The target is acyl carrier protein from Comamonadaceae: MTDDPLIPWLRSELARLLDVPTDRIAADTQILELGLDSLAAVRLCGTISEKVGFDVDPMLVFDFPTIDEMVTHLRGLASATEPNA

The starting antibody Fv, numbered sequentially along each chain (H: marks heavy-chain residues, L: light-chain residues, and target residues have no prefix): VH: DVQLQESGPSLVKPSQTLSLTCSVTGDSISSSIWSWIRKFPGNRLEYMGYVFSDISPNYNPSLKSRISITRDTSKNQYYLDLNSVTTEDTATYYCANLYRLYWGQGTLVTVSA VL: DIVLTQSPATLSVTPGNSVSLSCRASQSISNKLHWYQQKSHESPRLLIKAASTRMSGIPSRFSGSGSGTDFTLSINSVETEDFGMYFCQQYLSSPRTFGGGTKLEIK

Folding the sequences together gives this model.
Amino acid sequence: MTDDPLIPWLRSELARLLDVPTDRIAADTQILELGLDSLAAVRLCGTISEKVGFDVDPMLVFDFPTIDEMVTHLRGLASATEPNA
Amino acid sequence: DVQLQESGPSLVKPSQTLSLTCSVTGDSISSSIWSWIRKFPGNRLEYMGYVFSDISPNYNPSLKSRISITRDTSKNQYYLDLNSVTTEDTATYYCANLYRLYWGQGTLVTVSA
Amino acid sequence: DIVLTQSPATLSVTPGNSVSLSCRASQSISNKLHWYQQKSHESPRLLIKAASTRMSGIPSRFSGSGSGTDFTLSINSVETEDFGMYFCQQYLSSPRTFGGGTKLEIK
């Protein structure tokens, strides 16, 4: 998943929401350890929903707590087929 | 040790509001997802909803018109209000945090005239 | 809503024998399925997360398998403490849903 454009986009959005440098956020960084509060999580899910074109639940951050896991999940939701397990 | 304890009436009349409190000790409810789940007679479980932020609680669509889940972080409590209950709302009600793996012991609420 | 169908509804077993419990989803849920145990007068306990990952403190006789729509909880050499209700739960999409449960009872 290192070449999926959602990965750098999520790094940038998280860096902005958390007011941290992007180099503190890797695709395997546990997002909740970065201090994501409730408001930031709701805003992140709203921004992701707009980006991917379907509604995203705040549970996303808890069920899929890294960028890699989020992107895998979001791509799975966007497709009815199993692209690559 | 973390404990979740449900409290409230064990008997509610039809058309009334069922109101329950979950008191949390040993952890703060200011973060994470805090849920209500109920178990009907016959062992069917239903995820009712959760509170994460006072701005954006999330509810099972089957209950959306009747349910409210709120919290009071100063008391470390969160609440269930279920309006206009019928006998079909008779169940054991659990508060839970499914991510930190905490469940209350459950409280049976019977809806009966 | 994603419907989870558990079978059998009741499973009678002599302690020492092995069993398998089935959970089938109405649509693919990848591996986004948990298995819970609920003994009489207790709260549910998470046994297996993400279809196959056994939780800390859960005996090795419990194992989970499956992906997509068909999932299995296996209990090798059932012990008397294992009797009770078993539920699957999906977390792929909202609302989270549970299966109807399998009651494991002594034969």
């Amino acid at each position: 998943m290192t070449d999926d454009p959602l990965i750098p986009w999520l790094r940038s959005e998280l860096a902005r929401l958390l007011d941290v440098p992007t180099d503190r956020i890797a695709a395997d960084t546990q997002i909740l350890e970065l201090g994501l509060d409730s408001l930031a999580a709701v805003r992140l899910c709203g921004t992701i929903s707009e980006k991917v074109g379907f509604d995203v639940d705040p549970m996303l951050v808890f069920d899929f707590p890294t960028i890699d896991e989020m992107v895998t999940h979001l791509r799975g939701l966007a497709s009815a087929t199993e692209p690559n397990a | 040790d973390v404990q979740l304890q449900e409290s409230g009436p064990s008997l509610v009349k039809p058309s009334q509001t069922l109101s329950l409190t979950c008191s949390v000790t040993g952890d703060s409810i200011s973060s994470s997802i805090w849920s209500w789940i109920r178990k009907f007679p016959g062992n069917r479980l239903e995820y009712m909803g959760y509170v994460f932020s006072d701005i954006s609680p999330n509810y099972n669509p089957s209950l959306k018109s009747r349910i409210s889940i709120t919290r009071d972080t100063s008391k470390n409590q969160y609440y269930l209000d279920l309006n206009s209950v019928t006998t079909e709302d008779t169940a054991t009600y659990y508060c839970a945090n499914l991510y930190r793996l905490y469940w209350g012991q459950g409280t049976l609420v019977t809806v009966s005239a | 809503d994603i419907v989870l169908t558990q079978s059998p509804a009741t499973l009678s077993v002599t302690p020492g024998n092995s069993v398998s419990l089935s959970c089938r989803a109405s649509q693919s849920i990848s591996n986004k399925l948990h298995w819970y145990q609920q003994k009489s007068h207790e709260s549910p306990r998470l046994l297996i997360k993400a279809a196959s990952t056994r939780m800390s403190g859960i005996p090795s006789r419990f194992s989970g398998s499956g992906s997509g729509t068909d999932f299995t909880l296996s209990i090798n050499s059932v012990e008397t403490e294992d009797f009770g209700m078993y539920f699957c739960q999906q977390y792929l999409s909202s609302p989270r849903t549970f299966g109807g449960g399998t009651k494991l009872e002594i034969k």

All structures and binding outcomes here come from prediction, not from measurement.

## Mutant 1: H:Ser31 and L:Leu92

This mutant has asparagine in place of H:Ser31 and tyrosine in place of L:Leu92. The old contacts are unknown, as the starting design cannot be placed reliably on the target. The predicted effect on binding is favorable, and the mutant becomes the running best. H:Asn31 rests against Asp37 and hydrogen-bonds to the Ser38 backbone. L:Tyr92 lies against His73 and Leu77, with a backbone hydrogen bond to His73. Either replacement may anchor the complex.

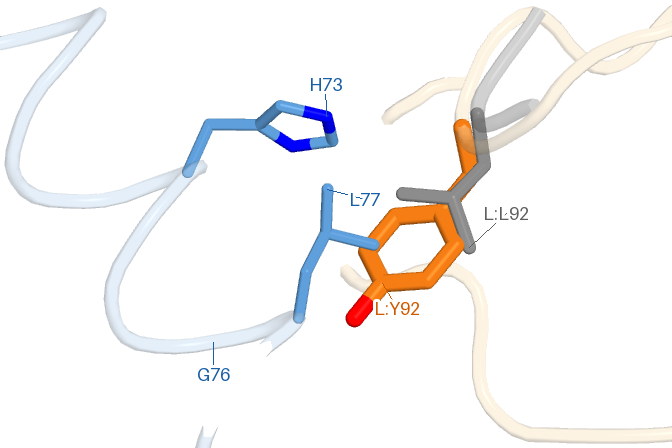
Tyrosine (orange) in place of L:Leu92 (gray), with the target's His73, Gly76 and Leu77 (blue). Only one of the repeated predictions is pictured each time, with dashes for its possible hydrogen bonds; the discussion ignores those that don't recur across predictions.

## Mutant 2: H:Ser53

Arginine goes in place of H:Ser53, which grazes Ser38 and Val42. Checked in silico, it looks like a large downgrade and is dropped. No reliable pose remains, perhaps because a long, positive side chain is unwelcome beside this helix.

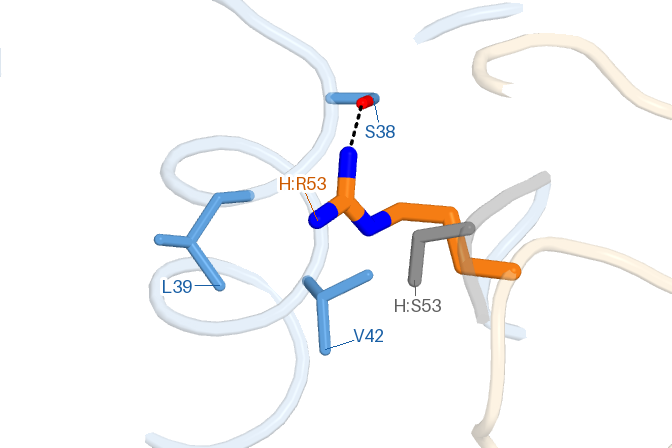
Arginine in place of H:Ser53, with Ser38, Leu39 and Val42.

## Mutant 3: L:Lys32 and L:Tyr92

Glutamine goes in place of L:Lys32, which contacts Phe64, and arginine in place of L:Tyr92, which contacts His73 and Leu77. The pair is predicted to weaken binding and is not kept. The complex becomes uncertain, possibly from losing the ring's packing or the lysine's charge near an acidic target.

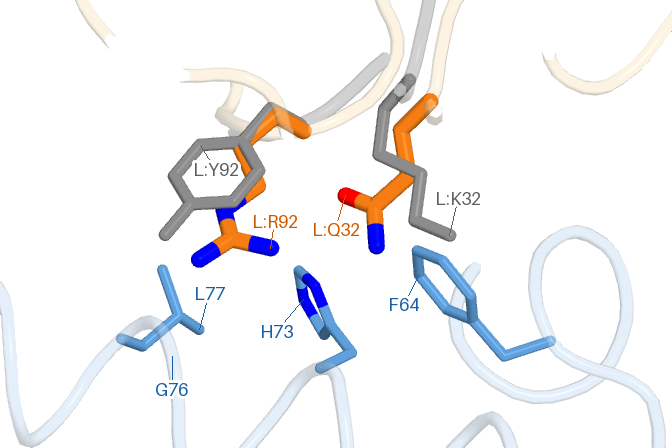
Arginine in place of L:Tyr92 and glutamine in place of L:Lys32, with Phe64, His73, Gly76 and Leu77.

## Mutant 4: H:Tyr99 and L:Tyr91

Glutamine goes in place of H:Tyr99, and valine in place of L:Tyr91. The first tyrosine covers Met59, Phe62 and Asp63, hydrogen-bonding to the last; the second touches Asp63 and Phe64. The computed effect on binding is detrimental, so the running best stands. No dependable pose emerges. Both replacements remove nonpolar surface, which may be the cause.

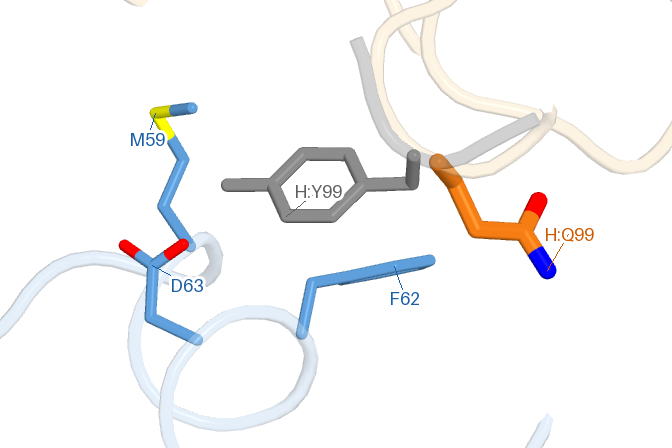
Glutamine in place of H:Tyr99, overlaid on the earlier pose, with Met59, Phe62 and Asp63.

## Mutant 5: H:Ile33

Phenylalanine goes in place of H:Ile33, which touches Met59 and Phe62. In silico this looks like an upgrade, and it joins the running best. The ring keeps both contacts and adds Val42 and Pro58, probably filling this hydrophobic patch more completely.

The binder also shifts. H:Phe52 trades Ala41 and Pro58 for Leu39, and H:Asn31 loses its bond to Ser38. L:Lys32 gains a salt bridge with Glu69 and a hydrogen bond to the Asp63 backbone.

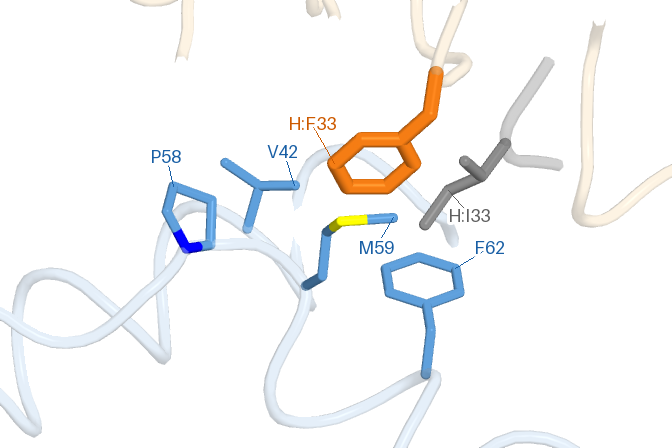
Phenylalanine in place of H:Ile33, with Val42, Pro58, Met59 and Phe62.

## Mutant 6: H:Asn31 and H:Tyr99

Histidine goes in place of H:Asn31, which skims Ser38 and Leu39, and glycine in place of H:Tyr99, which covers Met59 and Phe62 and bonds to Asp63. Together they greatly weaken predicted binding and are dropped. The binder has no settled position. Glycine plausibly leaves the hydrophobic patch bare, though histidine may contribute.

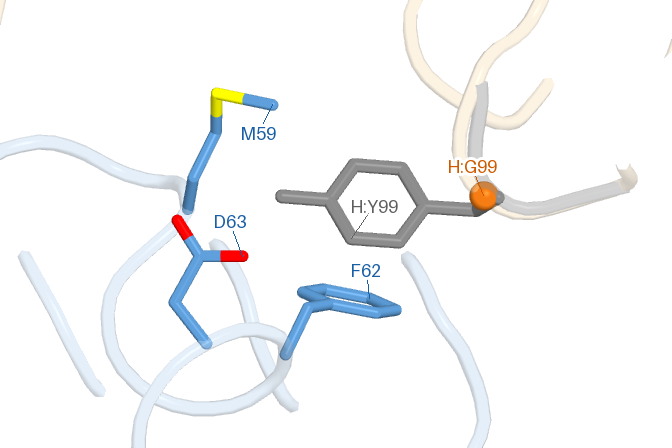
Glycine in place of H:Tyr99, overlaid on the earlier pose, with Met59, Phe62 and Asp63.

## Mutant 7: L:Tyr92

Valine goes in place of L:Tyr92, now lying against Phe64 and His73. The modelled effect on binding is detrimental, so tyrosine stays. Valine retains only Phe64, apparently being too short to span both rings. The hydrogen bond from L:Ser94 to Asp57 also disappears.

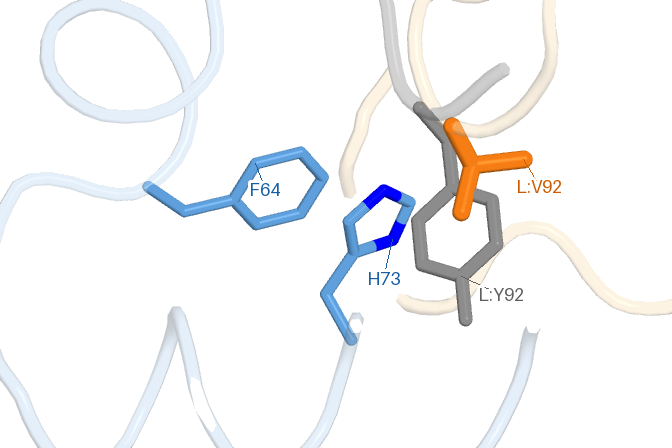
Valine in place of L:Tyr92, with Phe64 and His73.

## Mutant 8: L:Tyr91 and L:Ser94

Histidine goes in place of L:Tyr91, which rests on Asp63, and arginine in place of L:Ser94, which bonds to Asp57. Checked in silico, the pair looks like a wash and is not adopted. L:His91 hydrogen-bonds to Asp63, while L:Arg94 touches Asp57 and engages Asp55 through a salt bridge and a bond to its backbone. L:Arg96 adds an Asp57 salt bridge and contact with Met59. The cost of stripping water from these polar groups may cancel the gain.

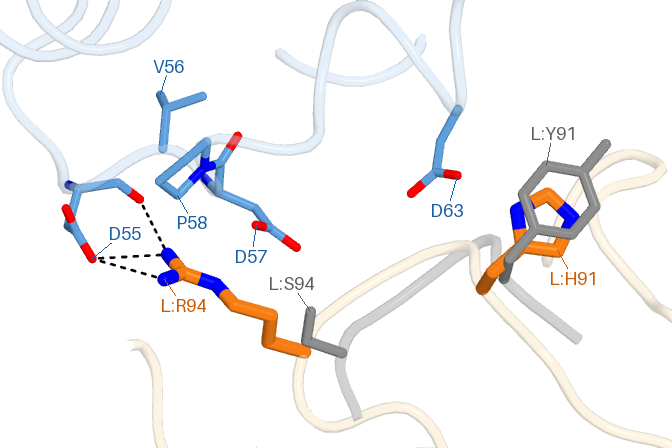
Arginine in place of L:Ser94 and histidine in place of L:Tyr91, with Asp55, Asp57 and Asp63.

## Mutant 9: H:Phe52 and L:Tyr91

Tyrosine goes in place of H:Phe52, which covers Ser38, Leu39 and Val42, and leucine in place of L:Tyr91, which meets Asp63. The pair sharply weakens predicted binding and is discarded. H:Tyr52 keeps Leu39 and Val42 and bonds to the Leu39 backbone, but loses Ser38. L:Leu91 only brushes Asp63 and Phe64, while L:Arg96 gains Met59. A buried hydroxyl or looser light-chain packing could hurt, but the contacts hardly explain so large a loss.

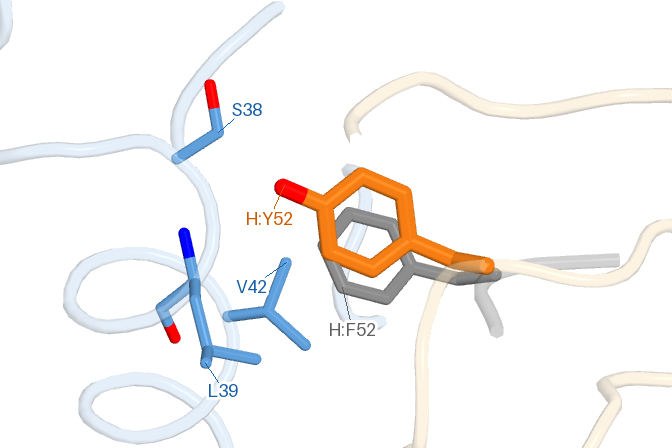
Tyrosine in place of H:Phe52, with Ser38, Leu39 and Val42.

## Mutant 10: H:Phe33 and H:Phe52

Tryptophan goes in place of H:Phe33, and leucine in place of H:Phe52. Between them, the old rings cover Ser38, Leu39, Val42, Pro58, Met59 and Phe62. The predicted effect on binding is strongly detrimental, and both phenylalanines stay. No convincing complex forms. Tryptophan may overfill the patch, or leucine may cover too little of the helix.

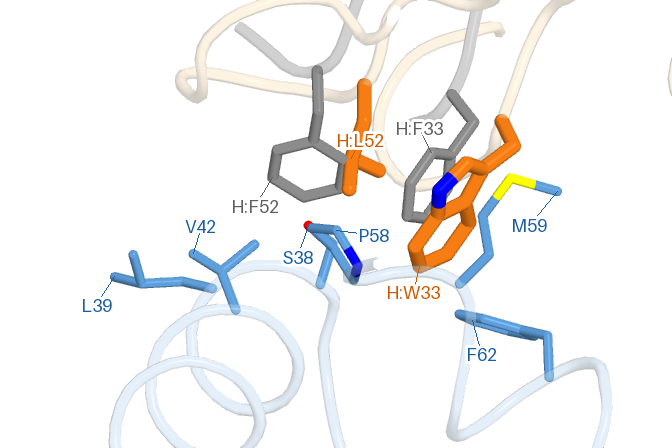
Tryptophan in place of H:Phe33 and leucine in place of H:Phe52, with Ser38, Leu39, Val42, Pro58, Met59 and Phe62.

## Mutant 11: H:Tyr50 and L:Tyr92

Valine goes in place of H:Tyr50, which bonds to Asp57 and touches Met59, and serine in place of L:Tyr92, which spans Phe64 and His73. In silico this looks like a major downgrade, and neither is kept. H:Val50 touches only Pro58, which H:Asn58 also picks up, and L:Ser92 makes just a backbone bond to His73. H:Tyr99 loses Met59 and its Asp63 bond, and L:Ser94 its Asp57 bond. Removing two rings seems to loosen their neighbors too.

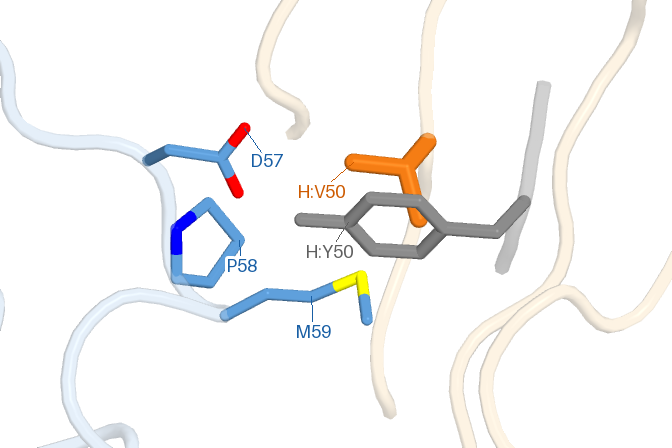
Valine in place of H:Tyr50, with Asp57, Pro58 and Met59.

## Mutant 12: H:Tyr50 and L:Ser94

Tryptophan goes in place of H:Tyr50, and tyrosine in place of L:Ser94. Both old residues hydrogen-bond to Asp57. The replacements weaken modelled binding and are dropped. H:Trp50 lies against Pro58 and Met59, while L:Tyr94 scarcely meets Asp57. That carboxylate loses two partners, a likely cost.

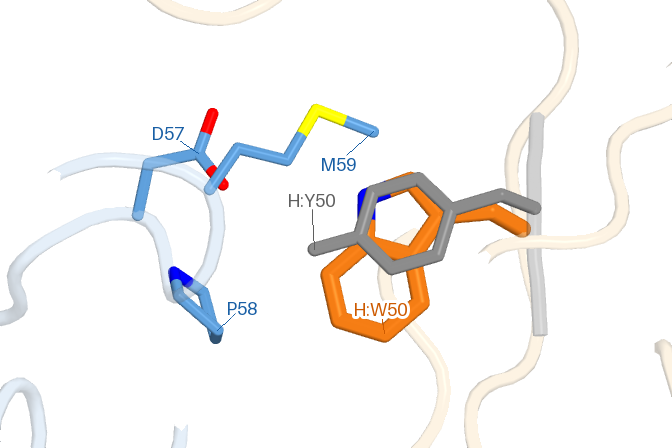
Tryptophan in place of H:Tyr50, with Asp57, Pro58 and Met59.

## Mutant 13: H:Asn31 and H:Phe33

Glycine goes in place of H:Asn31, which grazes Ser38 and Leu39, and isoleucine in place of H:Phe33, which covers Val42, Pro58, Met59 and Phe62. The computed effect on binding is unfavorable, leaving the running best unchanged. H:Gly31 brushes Phe62, and H:Ile33 holds only Met59 and Phe62. The pose shifts, taking H:Phe52 off Leu39 and breaking the bond from L:Lys32 to Asp63. This largely reverses mutant 5, suggesting that the ring helps set the binder's position.

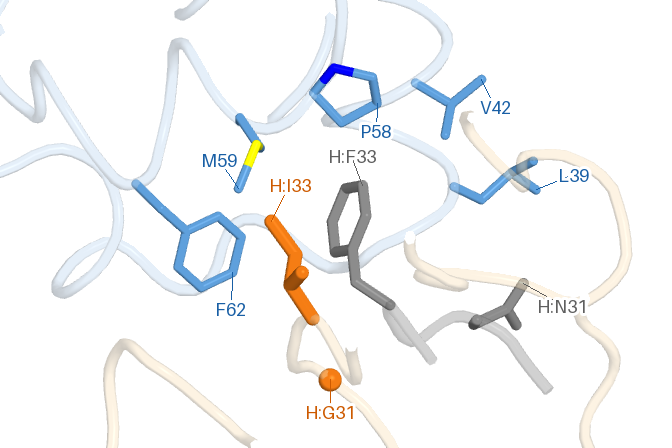
Isoleucine in place of H:Phe33 and glycine in place of H:Asn31, with Leu39, Val42, Pro58, Met59 and Phe62.

## Mutant 14: H:Asn58 and H:Tyr99

Leucine goes in place of both H:Asn58, which skims Asp57, and H:Tyr99, which covers Met59 and Phe62 and bonds to Asp63. Checked in silico, the pair looks like an upgrade and enters the running best. H:Leu58 settles against Asp57, and H:Leu99 keeps Met59 and Phe62. H:Leu98 also reaches Met59, and L:Arg96 forms a salt bridge with Asp57. The tyrosine's hydrogen bond appears dispensable when packing survives, though neither leucine can be credited alone.

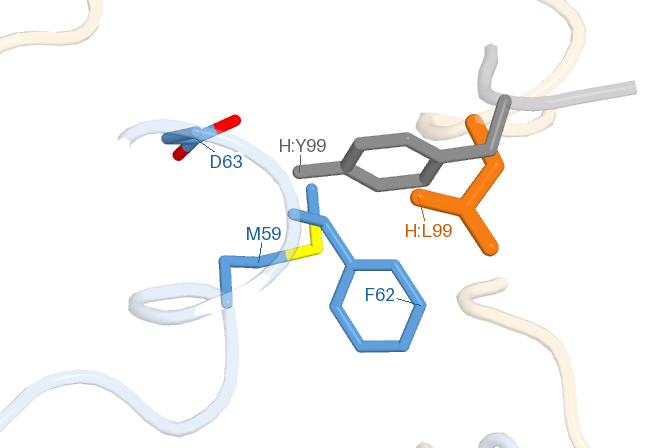
Leucine in place of H:Tyr99, with Met59, Phe62 and Asp63.

## Mutant 15: H:Leu99 and L:Lys32

Phenylalanine goes in place of H:Leu99, which touches Met59 and Phe62, and arginine in place of L:Lys32, which engages Asp63, Phe64 and Glu69. The pair is predicted to weaken binding and is set aside. Arginine reproduces the lysine's contacts, whereas H:Phe99 loses Met59. That loss is a plausible cause, although the two effects are not separated.

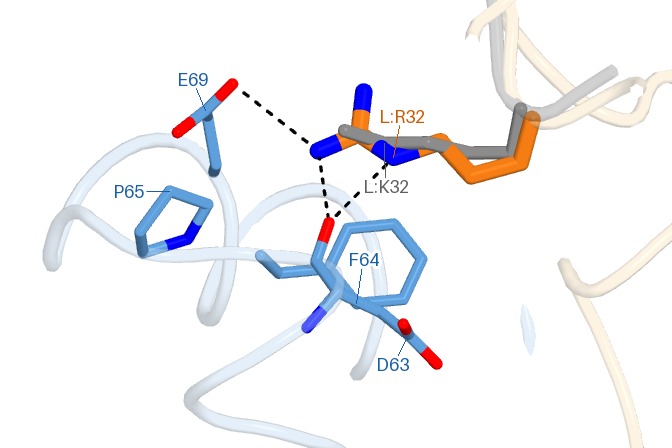
Arginine in place of L:Lys32, with Asp63, Phe64, Pro65 and Glu69.

## Mutant 16: H:Ser53 and H:Pro57

Aspartate goes in place of H:Ser53, and lysine in place of H:Pro57. Neither old residue consistently touches the target. The predicted effect on binding is favorable, and both are carried forward. H:Asp53 just grazes Leu39, and H:Lys57 makes no lasting contact. H:Ser56 gains Pro58, L:Arg96 trades its Asp57 salt bridge for Met59, H:Ile55 leaves Val42, and H:Leu98 leaves Met59. These exchanges do not clearly explain the gain; a change in loop shape is one possibility.

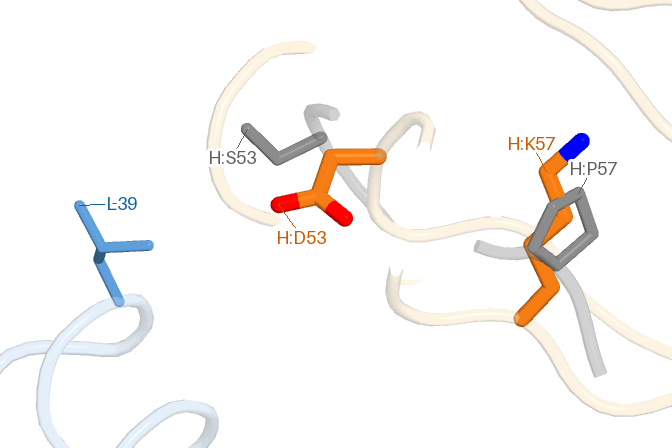
Aspartate in place of H:Ser53 and lysine in place of H:Pro57, with Leu39.

## Mutant 17: H:Leu101 and L:Met55

Alanine goes in place of H:Leu101, and leucine in place of L:Met55; neither old residue has a stable target contact. The pair leaves predicted binding about unchanged and is not adopted. The new side chains also stay off the interface, which probably explains why.

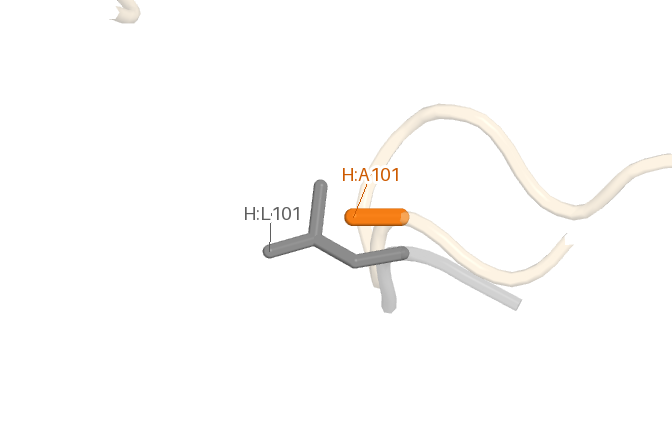
Alanine in place of H:Leu101, with no target residue near enough to draw.

## Mutant 18: H:Phe52

Threonine goes in place of H:Phe52, which covers Ser38, Leu39 and Val42. The modelled effect on binding is detrimental, so phenylalanine stays. Threonine reaches only Val42, and renewed contact between H:Leu98 and Met59 apparently cannot make up for the uncovered helix.

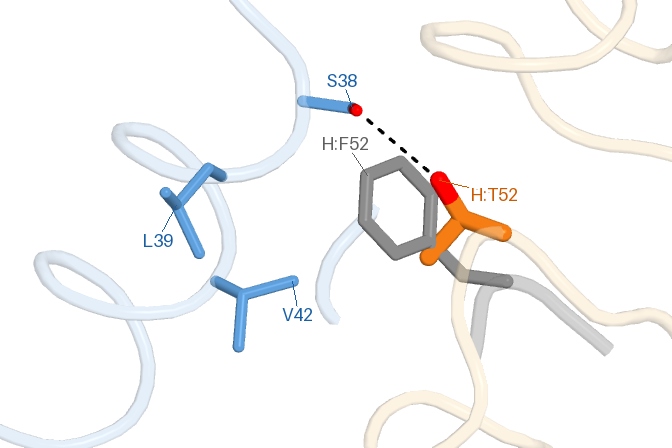
Threonine in place of H:Phe52, with Ser38, Leu39 and Val42.

## The overall best

Mutant 16 is the overall best and is predicted to bind far better than the starting design, through a confidently modelled interface. It carries H:Asn31, H:Phe33, H:Asp53, H:Lys57, H:Leu58, H:Leu99 and L:Tyr92.

Its sequence is: VH: DVQLQESGPSLVKPSQTLSLTCSVTGDSISNSFWSWIRKFPGNRLEYMGYVFDDISKLYNPSLKSRISITRDTSKNQYYLDLNSVTTEDTATYYCANLLRLYWGQGTLVTVSA VL: DIVLTQSPATLSVTPGNSVSLSCRASQSISNKLHWYQQKSHESPRLLIKAASTRMSGIPSRFSGSGSGTDFTLSINSVETEDFGMYFCQQYYSSPRTFGGGTKLEIK

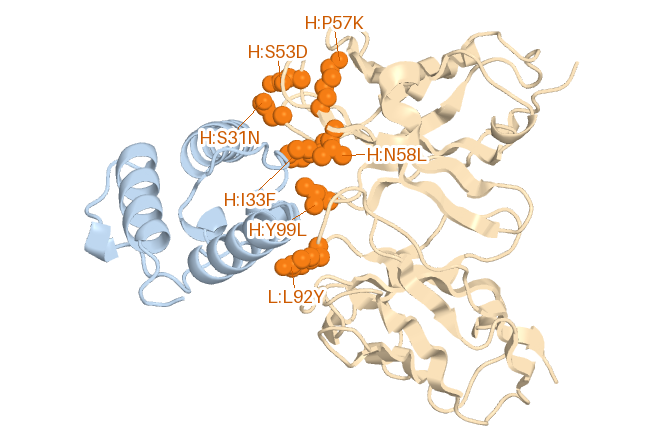
The final complex, with the target pale blue, the binder pale orange and side chains that differ from the start as orange spheres.

## What this target wants

The predictions favor well-fitted hydrophobic cover for Val42, Pro58, Met59 and Phe62, supplied by H:Phe33 and H:Leu99, with H:Phe52 extending it to Ser38 and Leu39. A second patch, Phe64 and His73, suits the ring of L:Tyr92. Single replacements support the aromatic residues at H:33, H:52 and L:92; the case for H:Leu99 rests on paired ones.

Around this core, the favored design gives the target's acids polar partners: the hydroxyls of H:Tyr50 and L:Ser94 for Asp57, and the positive charges of L:Arg96 for Asp63 and L:Lys32 for Glu69.

The predictions disfavor shrinking the key rings or putting arginine at H:53. With less certainty, since these come in pairs, they also disfavor glycine or glutamine at H:99, tryptophan at H:33 or H:50, and aliphatic residues at L:91. Extra hydrogen bonds and salt bridges do not necessarily improve predicted binding, so preserving the packing comes first.